Changing a nanobody's side chains against an HPt domain-containing protein

The target is an HPt domain-containing protein from Rhodobacterales, and the sequence used here may be just one domain of it.

Target sequence: MAPVERPAMNTAQIETLCCDLGPNAAEDVVCRAMEELAQRLCIIQRQASAGPQEDMHKGLKALAAIADQIGLCTLSRVAHDVMTCIEYGDRVAEAATLARLTRTGERSLTELWDISAFSL

The site is mostly helical. One stretch runs from Asn24 to Gln45 and includes the acidic Glu27, Asp28 and Glu35. Another runs from Thr102 through Glu106, Leu109 and Trp113 to the end of the chain.

The binder is a nanobody, numbered sequentially along its chain rather than by an antibody scheme.

Starting design: QVKLQESGGGLVQPGESLTLSCAVSVRDFRISKLGWYRQAPGKQREMVASILRNGSANYLDSVKGRFTVSRDNTKNTVKLQMNSLKPEDTAIYYCNANDLDGLSFSRYWGQGTQVTVSS

Predicted starting complex, target first:
Amino acid sequence: MAPVERPAMNTAQIETLCCDLGPNAAEDVVCRAMEELAQRLCIIQRQASAGPQEDMHKGLKALAAIADQIGLCTLSRVAHDVMTCIEYGDRVAEAATLARLTRTGERSLTELWDISAFSL
Amino acid sequence: QVKLQESGGGLVQPGESLTLSCAVSVRDFRISKLGWYRQAPGKQREMVASILRNGSANYLDSVKGRFTVSRDNTKNTVKLQMNSLKPEDTAIYYCNANDLDGLSFSRYWGQGTQVTVSS
């Protein structure tokens, strides 16, 4: 039985954004973050295949920061796990954890998308 | 390539109605979220209404009960029926399409159509 990835939205952070900015501004921030997360995940996938490890590490750091901003805690954690694999030179763990990052990214975007359609 | 084109804007008096329409040029009408945003002079763009493929709609609180969004997936159109218009509804109205497919998230915008409600 495959473990259930829980790319759960931290709804408290979305509520905080709505309180701080108002719901319309918060939706724009979330949509812009989703756009950037999607682009960075695609870039990281290409970098994993053919790119320099330094560029992938920088991209992962940026991805984690954006994920934290909008409450995608699982995505941020997996991005840090990949960074750790890069730092230790563990290429086998890196490949496996990158596959996890992609799956977590897709689920995180889908869950955030579903919430933004109803809440924001 | 996705292209959005709005129509139906104009100058109206308070209490009157307008219907905005947006033609969505896509090869596959699988856009999961369509909607309308507006931007008044000196203000940030704000969501007015959104509608999912299944017809589920969401509205800005200040327009709820007055505005109705609808989509026709056969004709690739989204409409905004605006009733009981107020001067505060004066803005450029933009059609919007948001699409998510795996890791591909895209937002598309029309050029906008002016709605002016005289004070």

At the start, the nanobody's CDR3 loop touches both stretches, CDR1 and CDR2 meet the target's far end, and framework residues reach the target's Asn24 and Glu27. Each variant is built on, and compared with, the best design so far, called the template. All structures and outcomes here are computer predictions, untested by experiment.

1. What does R107H do in CDR3? The variant ranks far worse. The nanobody's Arg107 forms a salt bridge with the target's Asp28 and lies against Cys31 and Glu35, whereas the histidine version yields no reliable complex. Histidine is shorter and mostly neutral, so it probably cannot serve this acidic patch.

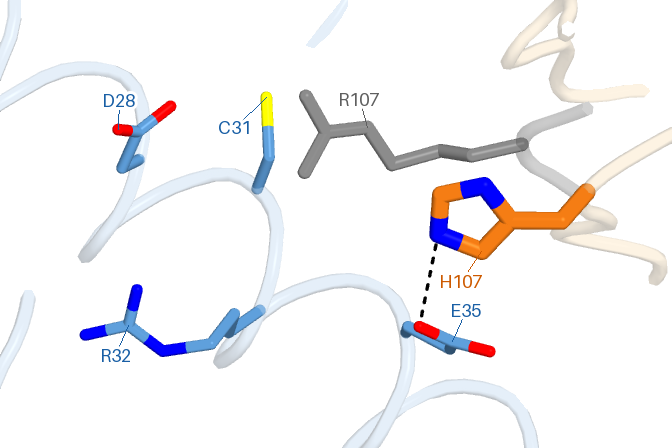
R107H beside the target's Asp28, Cys31, Arg32 and Glu35, with the old side chain gray, the new one orange and target residues blue. These views use one predicted model apiece and draw its polar contacts as dashes; some don't hold up in repeat predictions, and the text doesn't count them.

2. How does G102D, an added acid in CDR3, fare? The modelled interface deteriorates sharply. The nanobody's Gly102 only grazes the target's Glu106 and Leu109, and with aspartate there is no dependable placement. Repulsion from Glu106 is a plausible cause.

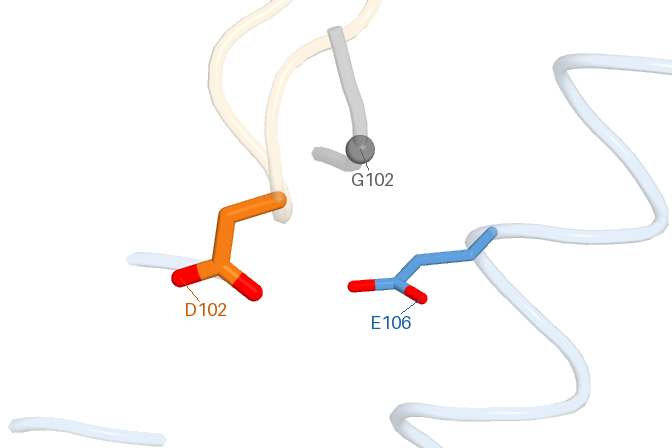
G102D next to the target's Glu106.

3. What about L103Q, at the next position? It underperforms in silico. The nanobody's Leu103 rests on the target's Leu41, Gly105 and Glu106, while the glutamine variant has no trustworthy fit. A polar amide likely suits this spot less well than a hydrophobic side chain.

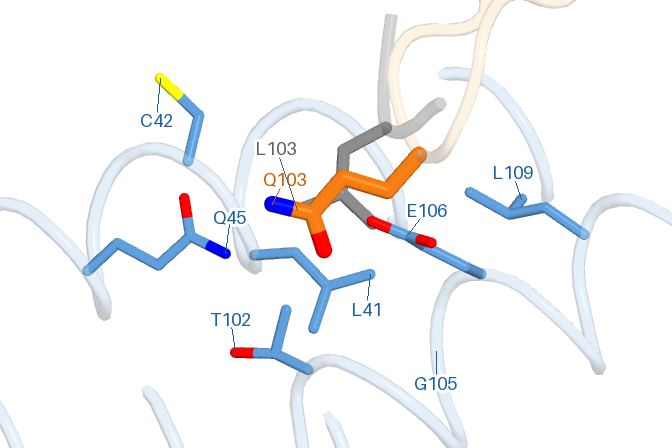
L103Q among the target's Leu41, Gly105, Glu106 and Leu109.

4. What follows from D99N, which removes a charge from CDR3? The modelled interface improves, and this variant becomes the template. Position 99 only brushes the target's Trp113, before and after. Elsewhere, the nanobody's Leu100 gains contact with the target's Met34, and its Arg107 forms a salt bridge with Glu35. The benefit may be indirect, through a shifted loop or less negative charge near an acidic surface.

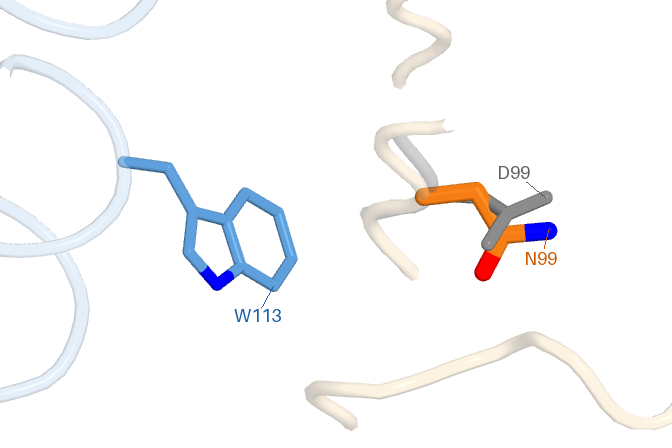
D99N near the target's Trp113.

5. How does R107Y compare? It is predicted to impair binding severely. In the template, Arg107 lies on the target's Cys31 and pairs with Glu35, but with tyrosine the complex is uncertain. Tyrosine offers bulk and a hydroxyl without positive charge, which suggests, as histidine does, that the charge matters.

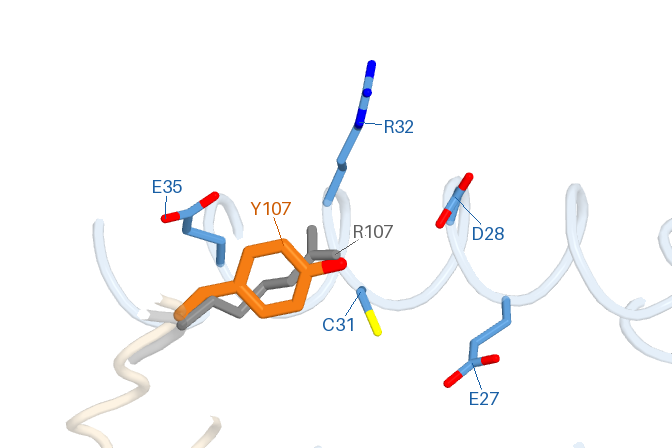
R107Y with the target's Asp28, Cys31, Arg32 and Glu35.

6. What happens when L103Y puts a ring into CDR3? The design ranks much worse. Leucine's seat on the target's Leu41, Gly105 and Glu106 gives way to no convincing arrangement. A broad, rigid ring may be too much for a space so close to the helix backbone.

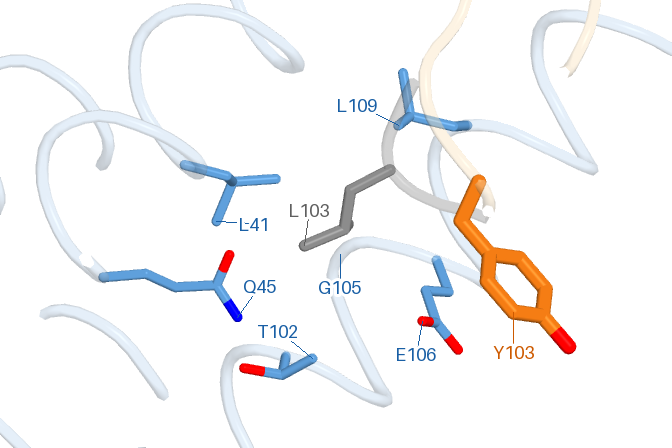
L103Y, laid onto the earlier design's pose, near the target's Leu41, Gly105 and Glu106.

7. What is the effect of F105W, a larger aromatic in CDR3? It underperforms badly in silico. The nanobody's Phe105 touches both stretches of the site, at Cys31, Met34 and Glu35 and at Trp113. The tryptophan variant cannot be placed with confidence, perhaps because phenylalanine already fills the room available.

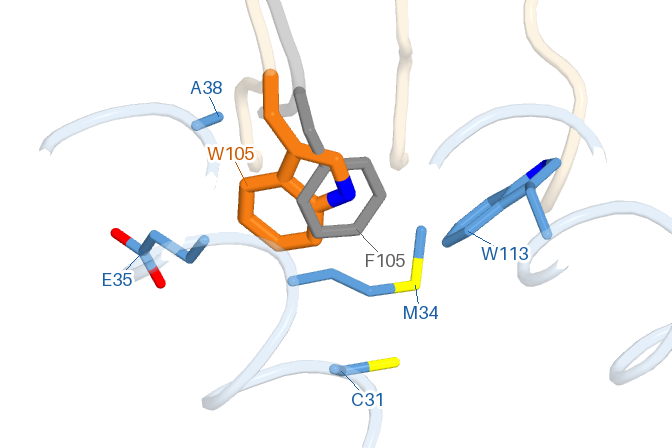
F105W among the target's Cys31, Met34, Glu35 and Trp113.

8. Where does N98S, a smaller polar residue in CDR3, land? It ranks about level, and the template stays. Serine leans on the target's Trp113 just as asparagine does, though the nanobody's Arg107 loses its packing against Glu35. Asparagine's amide seems dispensable here.

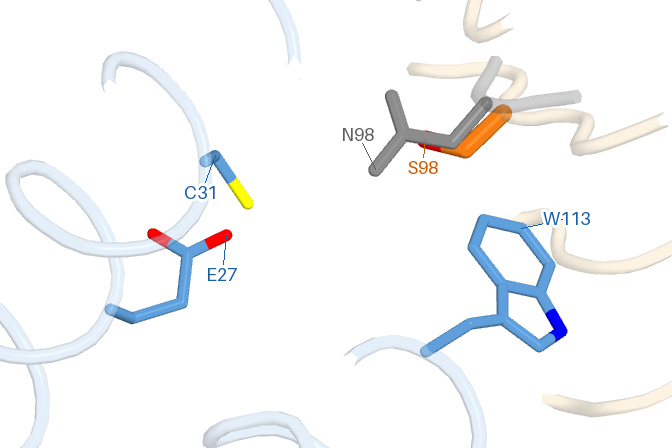
N98S with the target's Glu27, Cys31 and Trp113.

9. What comes of L103W? The modelled interface deteriorates greatly. Where leucine meets the target's Leu41, Gly105 and Glu106, tryptophan gives no credible complex. Together with tyrosine, this points to little tolerance for large rings at this position.

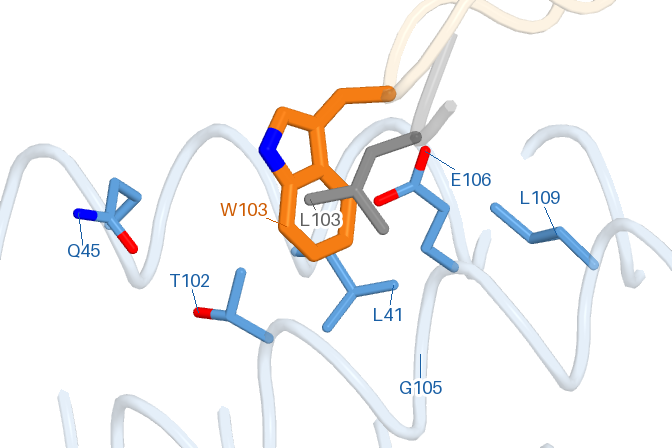
L103W near the target's Leu41, Gly105, Glu106 and Leu109.

10. And how does L103M do? The ranking is essentially unchanged, so leucine stays. Methionine keeps the contacts with the target's Leu41, Gly105 and Glu106 and also reaches Thr102 and Leu109. Meanwhile, the nanobody's Arg107 comes close to the target's like-charged Arg32, which may offset any gain. A flexible hydrophobic chain appears acceptable, but touching more residues does not guarantee a better design.

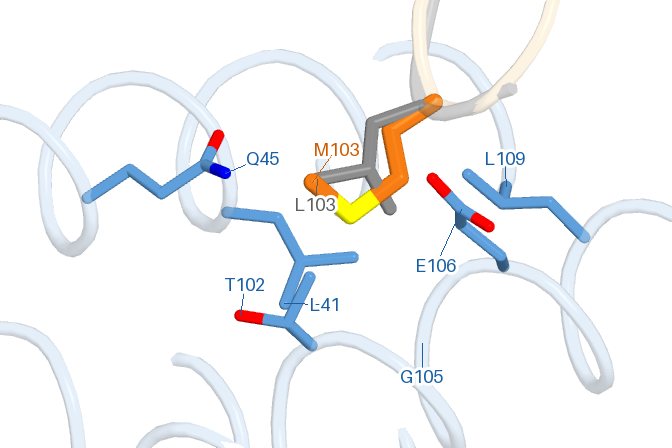
L103M among the target's Leu41, Thr102, Gly105, Glu106 and Leu109.

11. What does N98Q, a side chain one carbon longer, bring? It outperforms the template in silico and takes its place. Glutamine lies against the target's Trp113 as asparagine does, and the nanobody's Arg107 loses its packing on Glu35, as it does with serine. The extra reach may fit the tryptophan better, but the contacts do not explain the gain.

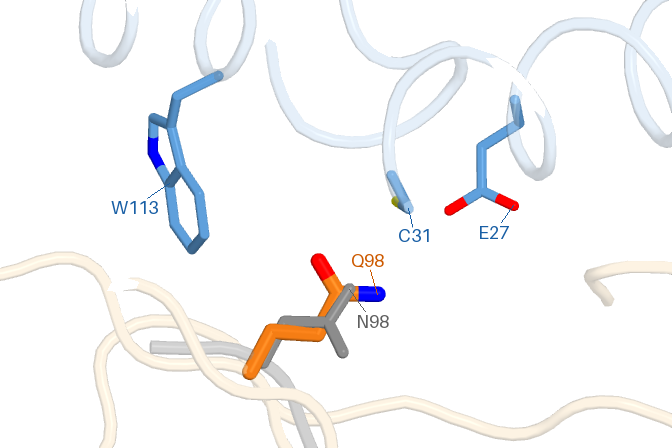
N98Q with the target's Glu27, Cys31 and Trp113.

12. How does Q98Y play out at that same position? The variant ranks far below the template. Glutamine's contact with the target's Trp113 is replaced by an unreliable complex. Aromatic rings often pair well, but this spot accepts serine, asparagine and glutamine, so tyrosine is probably too bulky or rigid.

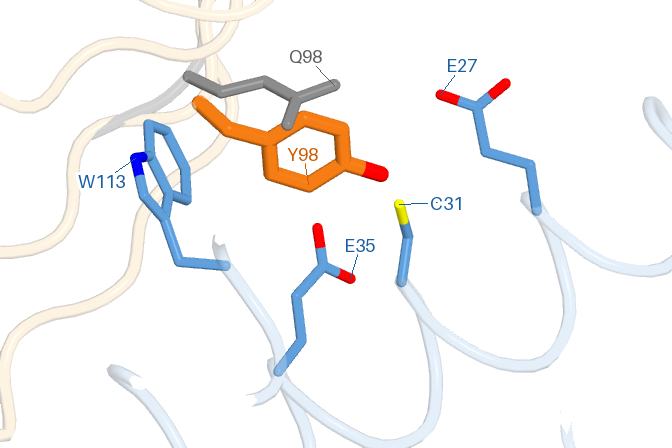
Q98Y near the target's Glu27, Cys31, Glu35 and Trp113.

13. What do L100F and G102R do together in CDR3? The pair is predicted to improve binding, and both changes enter the template. Phe100 keeps leucine's contacts with the target's Met34, Leu109 and Trp113 and adds Thr110. Arg102 lies along the target's Glu106 and forms a salt bridge with it, where glycine hardly makes contact. Elsewhere, the nanobody's Glu46 stops packing on the target's Asn24, and its Leu103 leaves Leu41. Both changes make chemical sense, but neither is tested alone, so the credit cannot be divided.

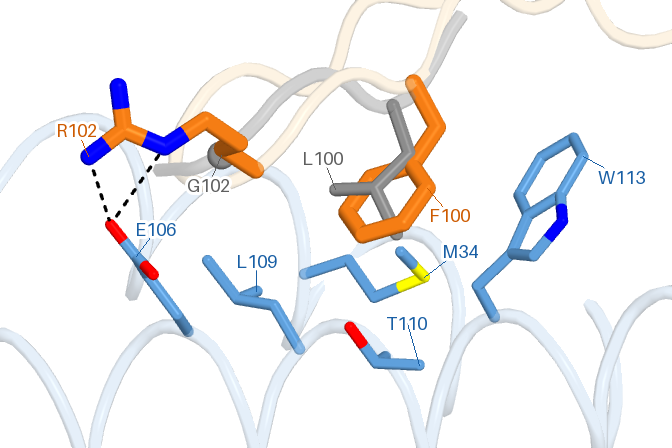
L100F and G102R with the target's Met34, Glu106, Leu109, Thr110 and Trp113.

14. What is the result of combining L103I and F105L? The modelled interface deteriorates markedly. In the template, Leu103 sits on the target's Gly105 and Glu106, and Phe105 on Cys31, Met34, Glu35 and Trp113. The variant has no dependable placement. Isoleucine branches nearer the backbone and leucine covers less than phenylalanine, so either change, or both, could be responsible.

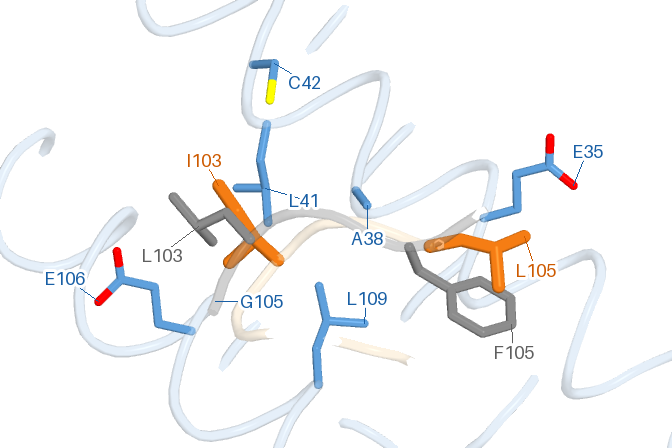
L103I and F105L near the target's Glu35, Leu41, Gly105 and Glu106.

15. How do S104A and R107W fare as a CDR3 pair? They rank far worse. The nanobody's Ser104 only skims the target's Ala38, while Arg107 forms salt bridges with Asp28 and Glu35 and touches Cys31, despite Arg32 nearby. No reliable complex emerges after the changes. Losing arginine is the likelier cause, given the histidine and tyrosine results, though the alanine cannot be cleared.

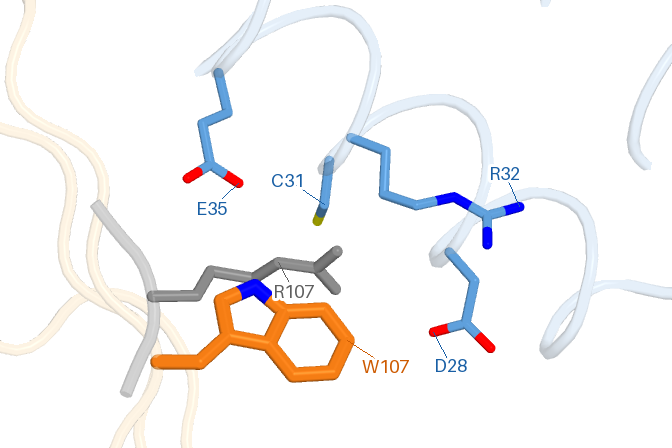
R107W beside the target's Asp28, Cys31, Arg32 and Glu35.

16. What about L52I in CDR2 along with R102L in CDR3? This pair is predicted to impair binding heavily. The template's Leu52 makes only glancing contact with the target's Trp113 and Ala117, whereas Arg102 pairs with Glu106. The variant's position on the target is uncertain. Leucine cannot make that salt bridge, which may contribute, but the two changes are not separated.

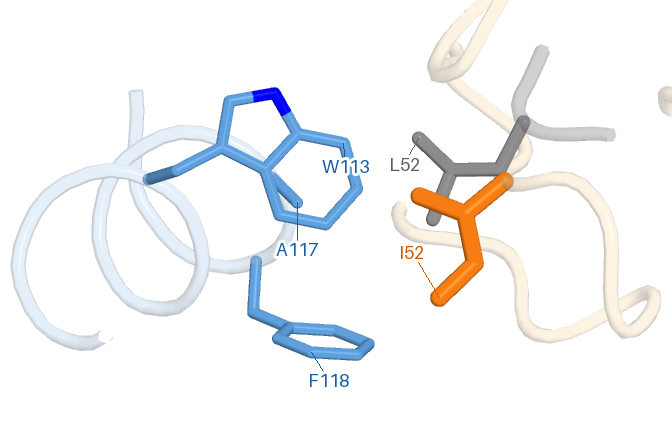
L52I near the target's Trp113, Ala117 and Phe118.

17. What does S32K do in CDR1? It ranks worse, and serine stays. Both side chains rest on the target's Trp113, so the contacts offer no clear explanation. Lysine may simply be long and charged in a place where it finds no acidic partner.

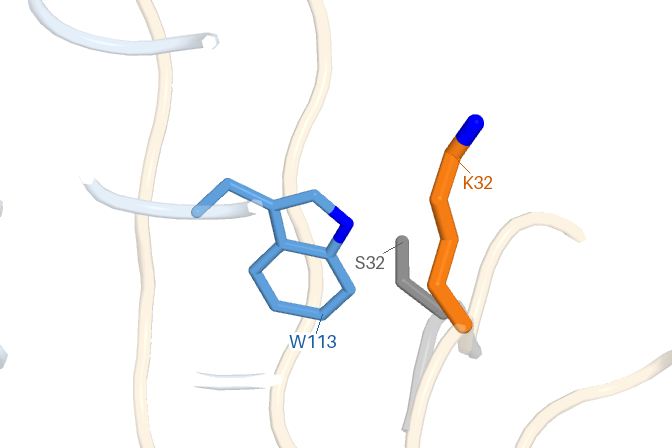
S32K against the target's Trp113.

The best design overall is the template from variant 13, carrying N98Q, D99N, L100F and G102R. It ranks far better than the starting design, and its predicted interface is moderately confident.

Final design: QVKLQESGGGLVQPGESLTLSCAVSVRDFRISKLGWYRQAPGKQREMVASILRNGSANYLDSVKGRFTVSRDNTKNTVKLQMNSLKPEDTAIYYCNAQNFDRLSFSRYWGQGTQVTVSS

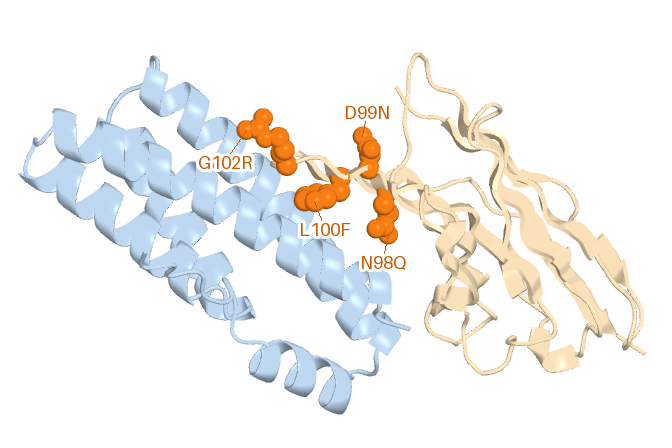
The whole final complex, with the target pale blue, the nanobody pale orange and side chains that differ from the start as orange spheres.

What does this target want from a binder? The predictions favor a closely fitted cover over its Trp113 and Met34. The nanobody's Phe100 and Phe105 touch both, while Ser32, Lys33 and Gln98 also rest on Trp113. Glutamine does best of the residues tried at 98, and neutral asparagine is preferred to aspartate at 99. Position 103 suits a flexible hydrophobic side chain, leucine or methionine.

Around this core, the predictions favor positive charge facing the target's acids: Arg107 toward Asp28 and Glu35, and Arg102, introduced together with Phe100, toward Glu106. Modelled hydrogen bonds, untested by any change, complete the interface. They link the nanobody's Tyr37 to Glu27, its Met47 backbone to Asn24, and its Lys33 and Asn58 to the target's backbone at Ser116 and Ala117.

The predictions argue against replacing Arg107, placing an acid at 102, or putting glutamine at 103 or lysine at 32. They also disfavor extra ring bulk at 98, 103 and 105, where the fit appears to leave little room.